The starting design was a 118-residue nanobody (VHH) directed at an Immunity protein 30 domain-containing protein from an unclassified Emticicia.

Target sequence: MNPQLNKESIINARQLTNDQDYQVFEEIAQLSNQGTLTIEDFDTICHGFYDDSEDFDFLSEGLSECLNRIMEGYPIETYVEKLVDAIEIFNDHAIMSYGFILSQWFIDEEKRTILSGLINRKSEETKEIFRRVLNEQIAFYNNYDGLGYMAGSANKLLQGIK

Starting binder sequence: QVQLVETGGGLVQAGGSLRLSCATSGFISIFSIGGWYRQAPGKERELVASILGSGSAYYADSVKGRFTISRDNAKNTISLEMNSLKPDDTAVYYCNIVDMRYREGYNWGQGTQVTVSS

In silico complex, binder last:
Amino acid sequence: MNPQLNKESIINARQLTNDQDYQVFEEIAQLSNQGTLTIEDFDTICHGFYDDSEDFDFLSEGLSECLNRIMEGYPIETYVEKLVDAIEIFNDHAIMSYGFILSQWFIDEEKRTILSGLINRKSEETKEIFRRVLNEQIAFYNNYDGLGYMAGSANKLLQGIK
Amino acid sequence: QVQLVETGGGLVQAGGSLRLSCATSGFISIFSIGGWYRQAPGKERELVASILGSGSAYYADSVKGRFTISRDNAKNTISLEMNSLKPDDTAVYYCNIVDMRYREGYNWGQGTQVTVSS
Repeated sequence: MNPQLNKESIINARQLTNDQDYQVFEEIAQLSNQGTLTIEDFDTICHGFYDDSEDFDFLSEGLSECLNRIMEGYPIETYVEKLVDAIEIFNDHAIMSYGFILSQWFIDEEKRTILSGLINRKSEETKEIFRRVLNEQIAFYNNYDGLGYMAGSANKLLQGIK
Repeated sequence: QVQLVETGGGLVQAGGSLRLSCATSGFISIFSIGGWYRQAPGKERELVASILGSGSAYYADSVKGRFTISRDNAKNTISLEMNSLKPDDTAVYYCNIVDMRYREGYNWGQGTQVTVSS
């Protein structure tokens, strides 16, 4: 637990409506660059994702890089497990963000197999959240020329959820 | 209205190498999906490689191990490094970038011709 992280400050700032909000996430980026964030901070960082943020790109890029830095050096299975376990944190204000993060993993067949194995160990309630995320991803990719392979990859994962 | 310009095509001998570049006039975000596609005469346009905002890449089986896709956010470019080229790689190569936040795809450009002689 990094004492400079505060979950409530992150939640209150993720709309990014003023300079103080940006300072919260710039401080997180500095902690990440210093290497002071650990796996114990993963869930707290996840609270920063917000689909309706006024600066979605700034928020999403910074937080995603931070999660990647935290998980650097861990086996890929550990990272995927942390992401699978974190879905409750994203539900339901950051479902689009979660879907796009998950797509970084389900595009690859090997990672898709790891994902389905971990998801299938979850409760039926949690599996249903994943099904909703994947159905929304399929619908999104089907609206764009050339992204059928993404929709296909999402559908393969969906069909693997028992 | 983001514009895409493909460059780097040409004529090479089998076994040779080429590097394609895709310059965009727009912003590339972590939620962009960048891709290189190709179309041979009389065939449908097919995905060759794609790269996600995270840097995660996907490759068609026919090019895996020979081609490398990369992105340079500072230059707003996506590149395809093609090694061990085969005559079957002959096609017009196109790039495309979709920014999922804005739910827009780019218009396809003119592409760049790659010709691999035996």

Residues are numbered sequentially along each chain, not by an antibody scheme. All three binder loops met a largely helical surface. In CDR1, F31 lay against target F56, S60 and F100, and I33 against target Y141, L147 and M150. CDR2 covered target Q104 and I107 and shared target Y149 with the framework. CDR3 stretched from target F140 and Y144 to the acidic target D57, with which binder R101 formed a salt bridge.

All structures and binding outcomes here were computed, not measured. Each candidate was built on the running best, initially the starting design.

## Candidate 1: I30K+I33A

Carrying I30K+I33A, the binder was predicted to be far weaker than the starting design. Binder I30 had touched target E61, and binder I33 had met a hydrophobic patch. The variant could not be placed reliably, so its contacts are unknown. Alanine may have been too small for that patch, though either edit could be responsible.

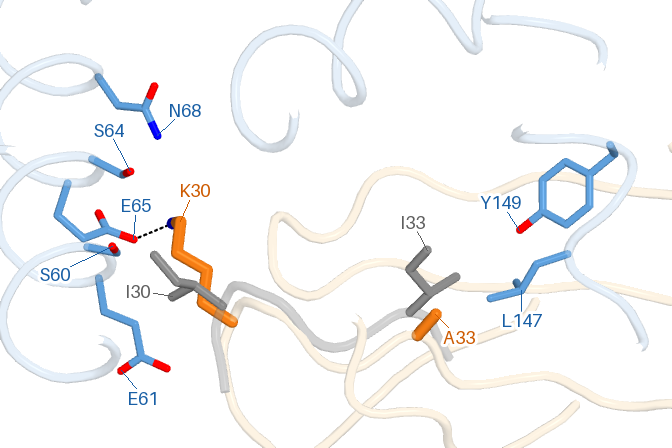
I30K+I33A near target E61, L147 and Y149, with old side chains gray, new ones orange and target residues blue. The close-ups each come from a single predicted structure, whose polar contacts are dashed; the text counts only contacts that most of the models share.

## Candidate 2: S56A+R101Y

For S56A+R101Y, the predicted outcome was a gain of affinity, and both edits were kept. Binder position 101 gave up its salt bridge to target D57, held on to target F56 and added target M96. An aromatic ring plausibly suited these nonpolar neighbours. Binder position 56 only grazed the target before and after, although its contribution was not isolated.

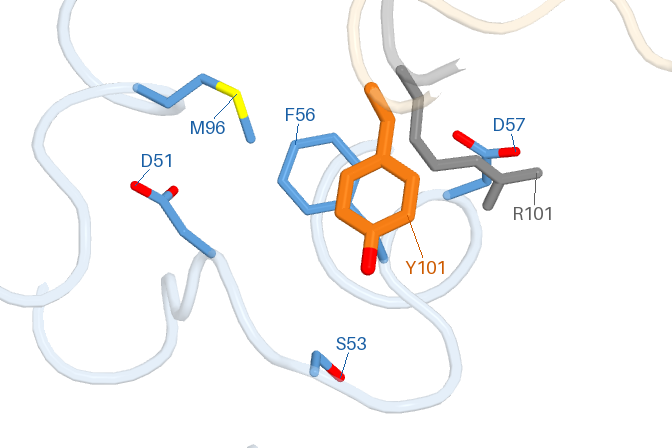
R101Y beside target F56, D57 and M96.

## Candidate 3: Y102R+R103K

With Y102R+R103K, the binder was expected to bind about equally well, and the running best stayed. Binder R102 made a salt bridge with target D57, which the tyrosine had hardly reached. Binder K103 retained the backbone hydrogen bond to target Y144 but lost arginine's contact with target F140. A gain and a loss may have cancelled.

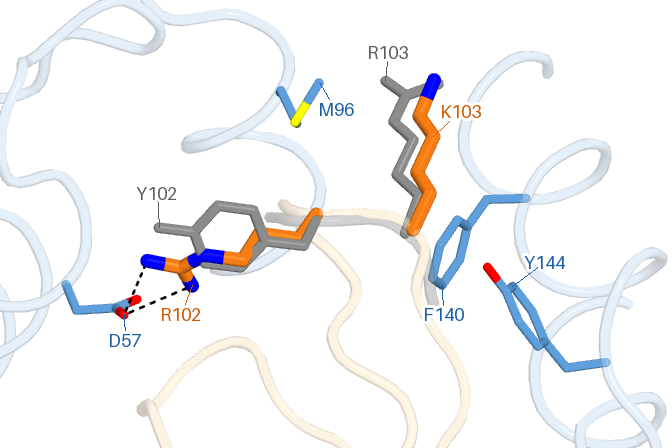
Y102R+R103K with target D57, F140 and Y144.

## Candidate 4: I33T+G53P

According to the prediction, the I33T+G53P variant bound far worse than the running best, and it was dropped. Binder I33 had rested on target Y141 and L147, while binder G53 skimmed target Q104. No trustworthy arrangement emerged for the variant. Threonine offers less hydrophobic surface and proline restricts a backbone that glycine leaves flexible, so either could have spoiled the fit.

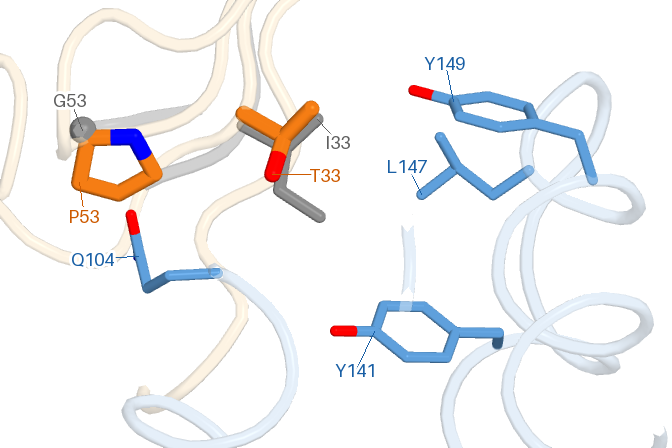
I33T+G53P with target Q104, Y141 and L147.

## Candidate 5: I30Y+S54N+M100R

I30Y+S54N+M100R made predicted binding stronger, and all three edits were carried forward. Binder Y30 kept the contacts with target E61 and S64, reached target Q104 and hydrogen-bonded to target N68. Binder N54, like the serine, bonded to target Q104. Binder R100 left target F140 but stayed on target F100, adding target F56, M96 and a hydrogen bond to the target D51 backbone. Long side chains with polar tips may have helped by combining packing with hydrogen bonding.

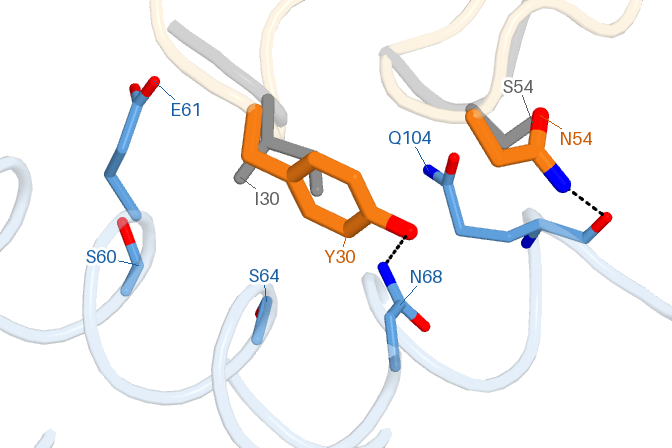
I30Y+S54N facing target E61, S64, N68 and Q104.

## Candidate 6: F27S+Y30S+F31I

F27S+Y30S+F31I rendered the binder far less potent in the prediction and was discarded. Three CDR1 rings disappeared together, including binder F31, which had nestled among target F56, S60, S97, F100 and I101. The variant's placement was too uncertain to interpret, but losing so much aromatic surface is a reasonable explanation.

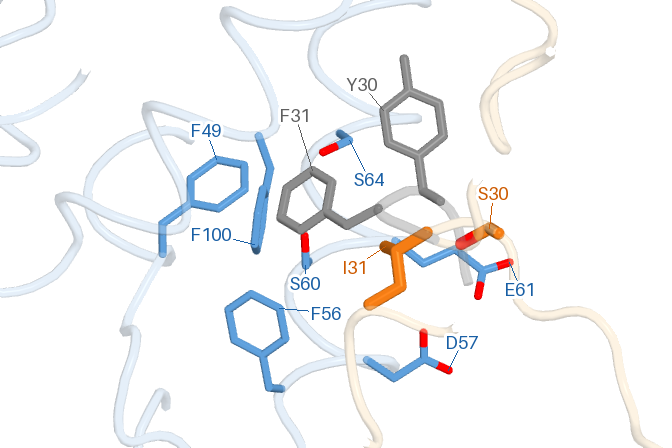
Y30S+F31I near target F56, S60, E61 and F100.

## Candidate 7: L52R+Y102F

Carrying L52R+Y102F, the binder was modelled as far weaker, so neither edit was kept. Binder L52 had packed against target Q104, I107 and M150, whereas arginine offered only a hydrogen bond to target S103. A charge was probably a poor exchange in this partly hydrophobic spot. Binder position 102 also lost target Y144 and merely brushed target D57.

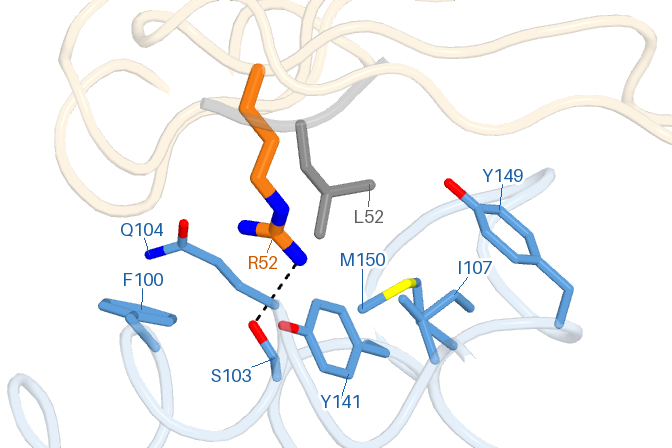
L52R among target S103, Q104, I107 and M150.

## Candidate 8: F27W+Y58S+Y101F

For F27W+Y58S+Y101F, the predicted outcome was a loss of affinity, leaving the running best unchanged. Binder W27 lost phenylalanine's contact with target D57, and binder position 58 traded target Y149 for target I107. Binder F101 settled against target F56, which the tyrosine had touched only lightly in this running best. That packing apparently did not offset the losses.

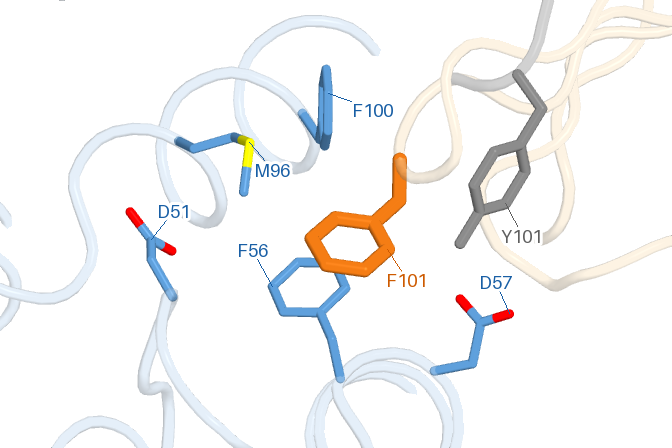
Y101F near target D51, F56 and M96, with the old binder laid onto the new pose.

## Candidate 9: N54H+R103K

With N54H+R103K, the binder was expected to bind better, and it became the running best. Binder K103 lay against target F140 and made a backbone hydrogen bond to target Y144, where arginine had lately held no stable contact. Binder H54 lost asparagine's hydrogen bonds to target Q104, while framework Y37 engaged target G146. R103K had also appeared in the neutral candidate 3, so its accompanying edit or its surroundings presumably mattered.

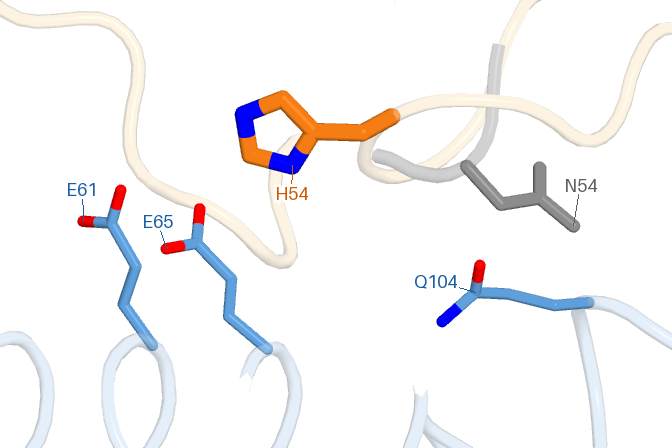
N54H beside target E61, E65 and Q104.

## Candidate 10: F27W+Y101F

According to the prediction, the F27W+Y101F variant bound far worse, and it was set aside. Binder Y101 had by now acquired a hydrogen bond to the target D51 backbone. Phenylalanine, lacking the hydroxyl, lost that bond while still packing well. This may have been costly, but binder W27 also pressed on target D57, and binder Y37 let go of target G146.

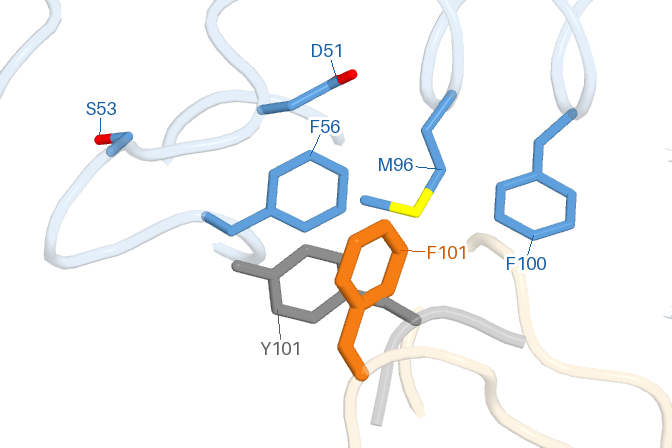
Y101F with target D51, F56, M96 and F100.

## Candidate 11: Y102R+G105A

Y102R+G105A made computed binding stronger, and both edits were adopted. Binder R102 again turned a glancing contact with target D57 into a salt bridge. Binder A105 set its methyl group against target Y144, where glycine had made no lasting contact. Unlike in candidate 3, the bridge came without a loss at target F140, which may explain the different result.

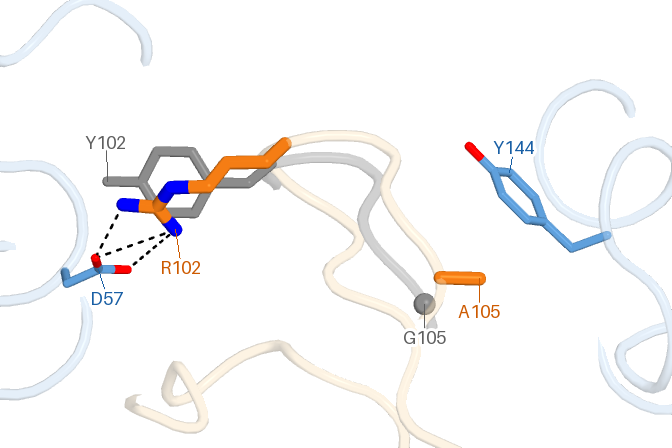
Y102R+G105A with target D57 and Y144.

## Candidate 12: Y101I+K103S

Y101I+K103S rendered the modelled binder far less potent and was not retained. Binder I101 touched target F56 and D57 but lost target M96 and the bond to target D51. Binder S103 kept the backbone hydrogen bond to target Y144 yet no longer reached target F140. Both replacements were probably too short to span the old distances.

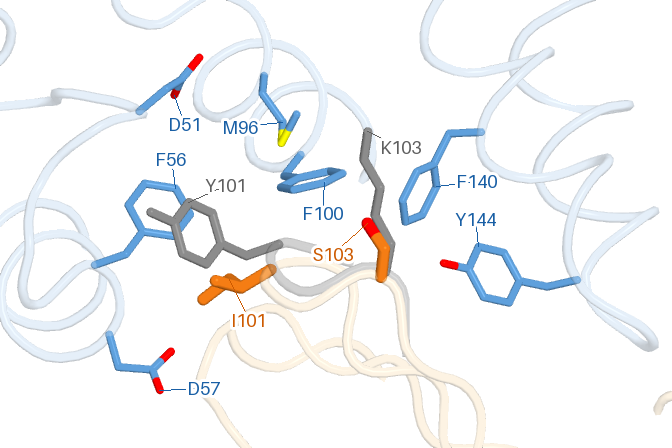
Y101I+K103S near target D51, F56, F140 and Y144.

## Candidate 13: F31Y+R100N+Y101E

Carrying F31Y+R100N+Y101E, the binder was predicted to be far weaker, and the running best stood. Binder Y31 lost contact with target I101, and binder N100 lacked the hydrogen bonds that arginine now made to target S103 and Y141. Binder E101 gave up target D51 and M96 and put a negative charge near target D57. Repulsion plausibly compounded the lost contacts.

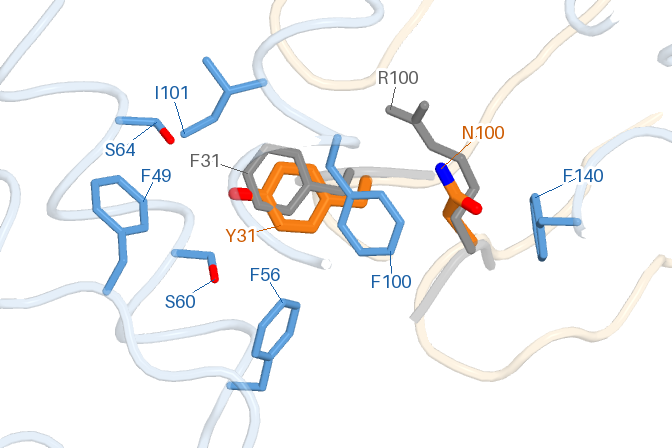
F31Y+R100N among target F56, F100, I101 and F140.

## Candidate 14: K103A+A105V

For K103A+A105V, the predicted outcome was a loss of affinity, and the pair was dropped. Binder A103 preserved the backbone bond to target Y144, which needs no particular side chain, but lost target F140. Binder V105 touched target Y144 just as alanine had. Binder I33 also lost target Y141 and L147, suggesting that the disturbance spread beyond CDR3.

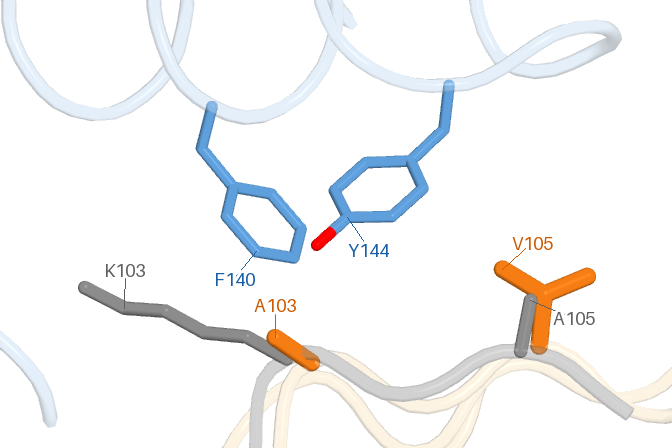
K103A+A105V against target F140 and Y144.

## Candidate 15: I33T+R102K

With I33T+R102K, the binder was expected to bind far worse, so the edits went no further. Binder T33 scarcely reached target Y141 and L147 and lost target M150, consistent with a need for hydrophobic bulk. Binder K102 kept its positive charge but not the salt bridge to target D57, perhaps because lysine lacks arginine's reach and broad tip.

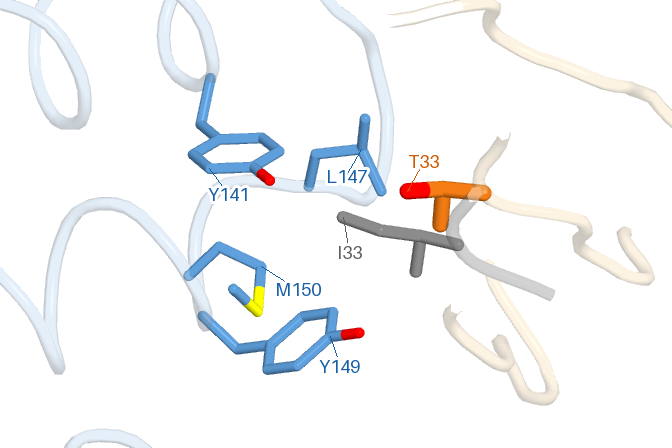
I33T facing target Y141, L147 and M150.

## Candidate 16: Y30S+Y58E+R100H

According to the prediction, the Y30S+Y58E+R100H variant bound far worse, and it was rejected. Binder S30 bonded to target E61 but gave up tyrosine's packing along the helix and its bonds to target E65 and N68. Binder H100 lost the bonds to target S103 and Y141. Binder E58 still met target Y149, though probably less favorably than a ring.

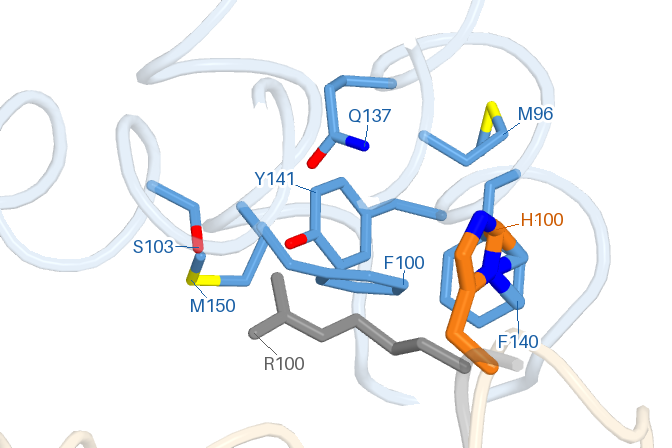
R100H among target F100, S103, F140 and Y141.

## Candidate 17: I33L+Y101R

I33L+Y101R made predicted binding far weaker, and the running best remained. Binder L33 held target L147 and M150 but lost target Y141, hinting that side-chain branching mattered. Binder R101 reproduced tyrosine's contacts with target D51, F56 and M96. Although binder F27 and F31 also lost some packing, the contacts do not fully explain so large a drop.

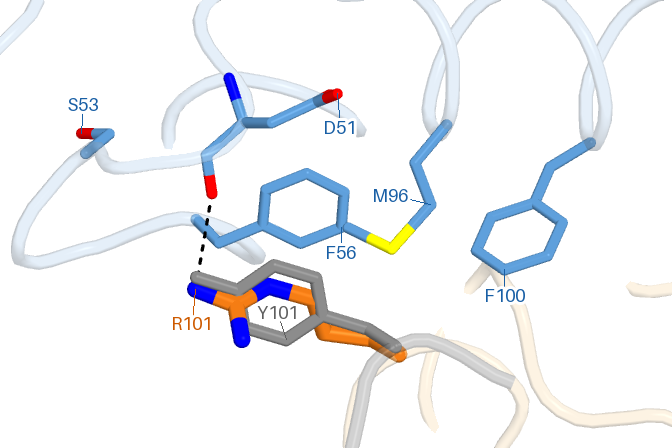
Y101R beside target D51, F56 and M96.

## Candidate 18: A56M+Y101L

A56M+Y101L rendered the binder far less potent by prediction and was not kept. Binder L101 touched target F56 and D57 but lost target D51 and M96. Binder M56 kept target Q104 and lost target I107, while binder S50 and Y58 stopped packing against target Y149. The larger methionine may have displaced CDR2.

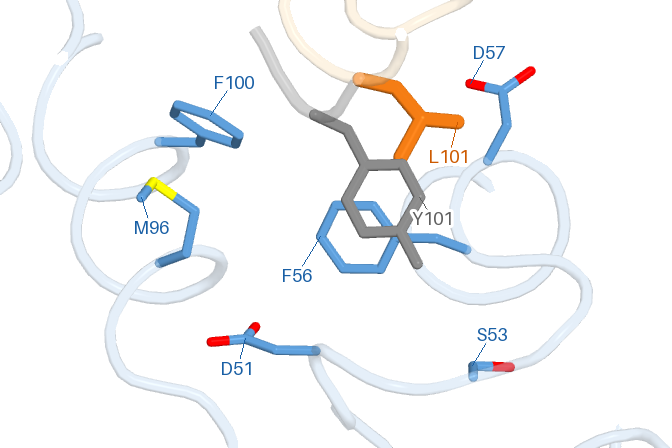
Y101L near target D51, F56, D57 and M96.

## What the predictions favor

The overall best was candidate 11, predicted to bind far better than the starting design. It differed from the start by I30Y+S54H+S56A+M100R+R101Y+Y102R+R103K+G105A, and its interface was modelled with confidence.

Final binder sequence: QVQLVETGGGLVQAGGSLRLSCATSGFISYFSIGGWYRQAPGKERELVASILGHGAAYYADSVKGRFTISRDNAKNTISLEMNSLKPDDTAVYYCNIVDRYRKEAYNWGQGTQVTVSS

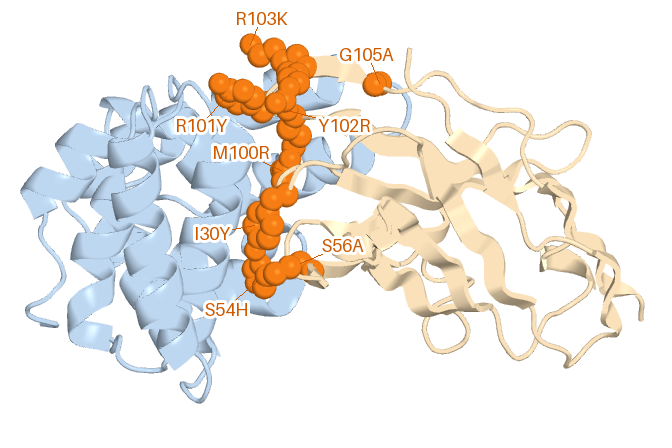
The whole final complex, with the target pale blue, the binder pale orange and side chains that differ from the start as orange spheres.

Because edits always came in groups, preferences at single positions are inferences. The predictions favor a hydrophobic core: binder F31 against target F56 and F100, binder I33 against target Y141, L147 and M150, and binder L52 with a small A56 against target I107. Binder Y58, S50 and L47 surround target Y149.

Around that core, they favor side chains that both pack and hydrogen-bond: binder Y30 toward target E65 and N68, binder R100 toward target S103 and Y141, and binder Y101 across target F56 and M96 to the D51 backbone. Further along CDR3, they favor arginine at 102 for target D57, a long side chain at 103 for target F140, and alanine at 105 for target Y144.

They argue against stripping the CDR1 rings, replacing binder I33 or Y101 even with close relatives, putting a charge at binder position 52, or bringing an acidic side chain near target D57.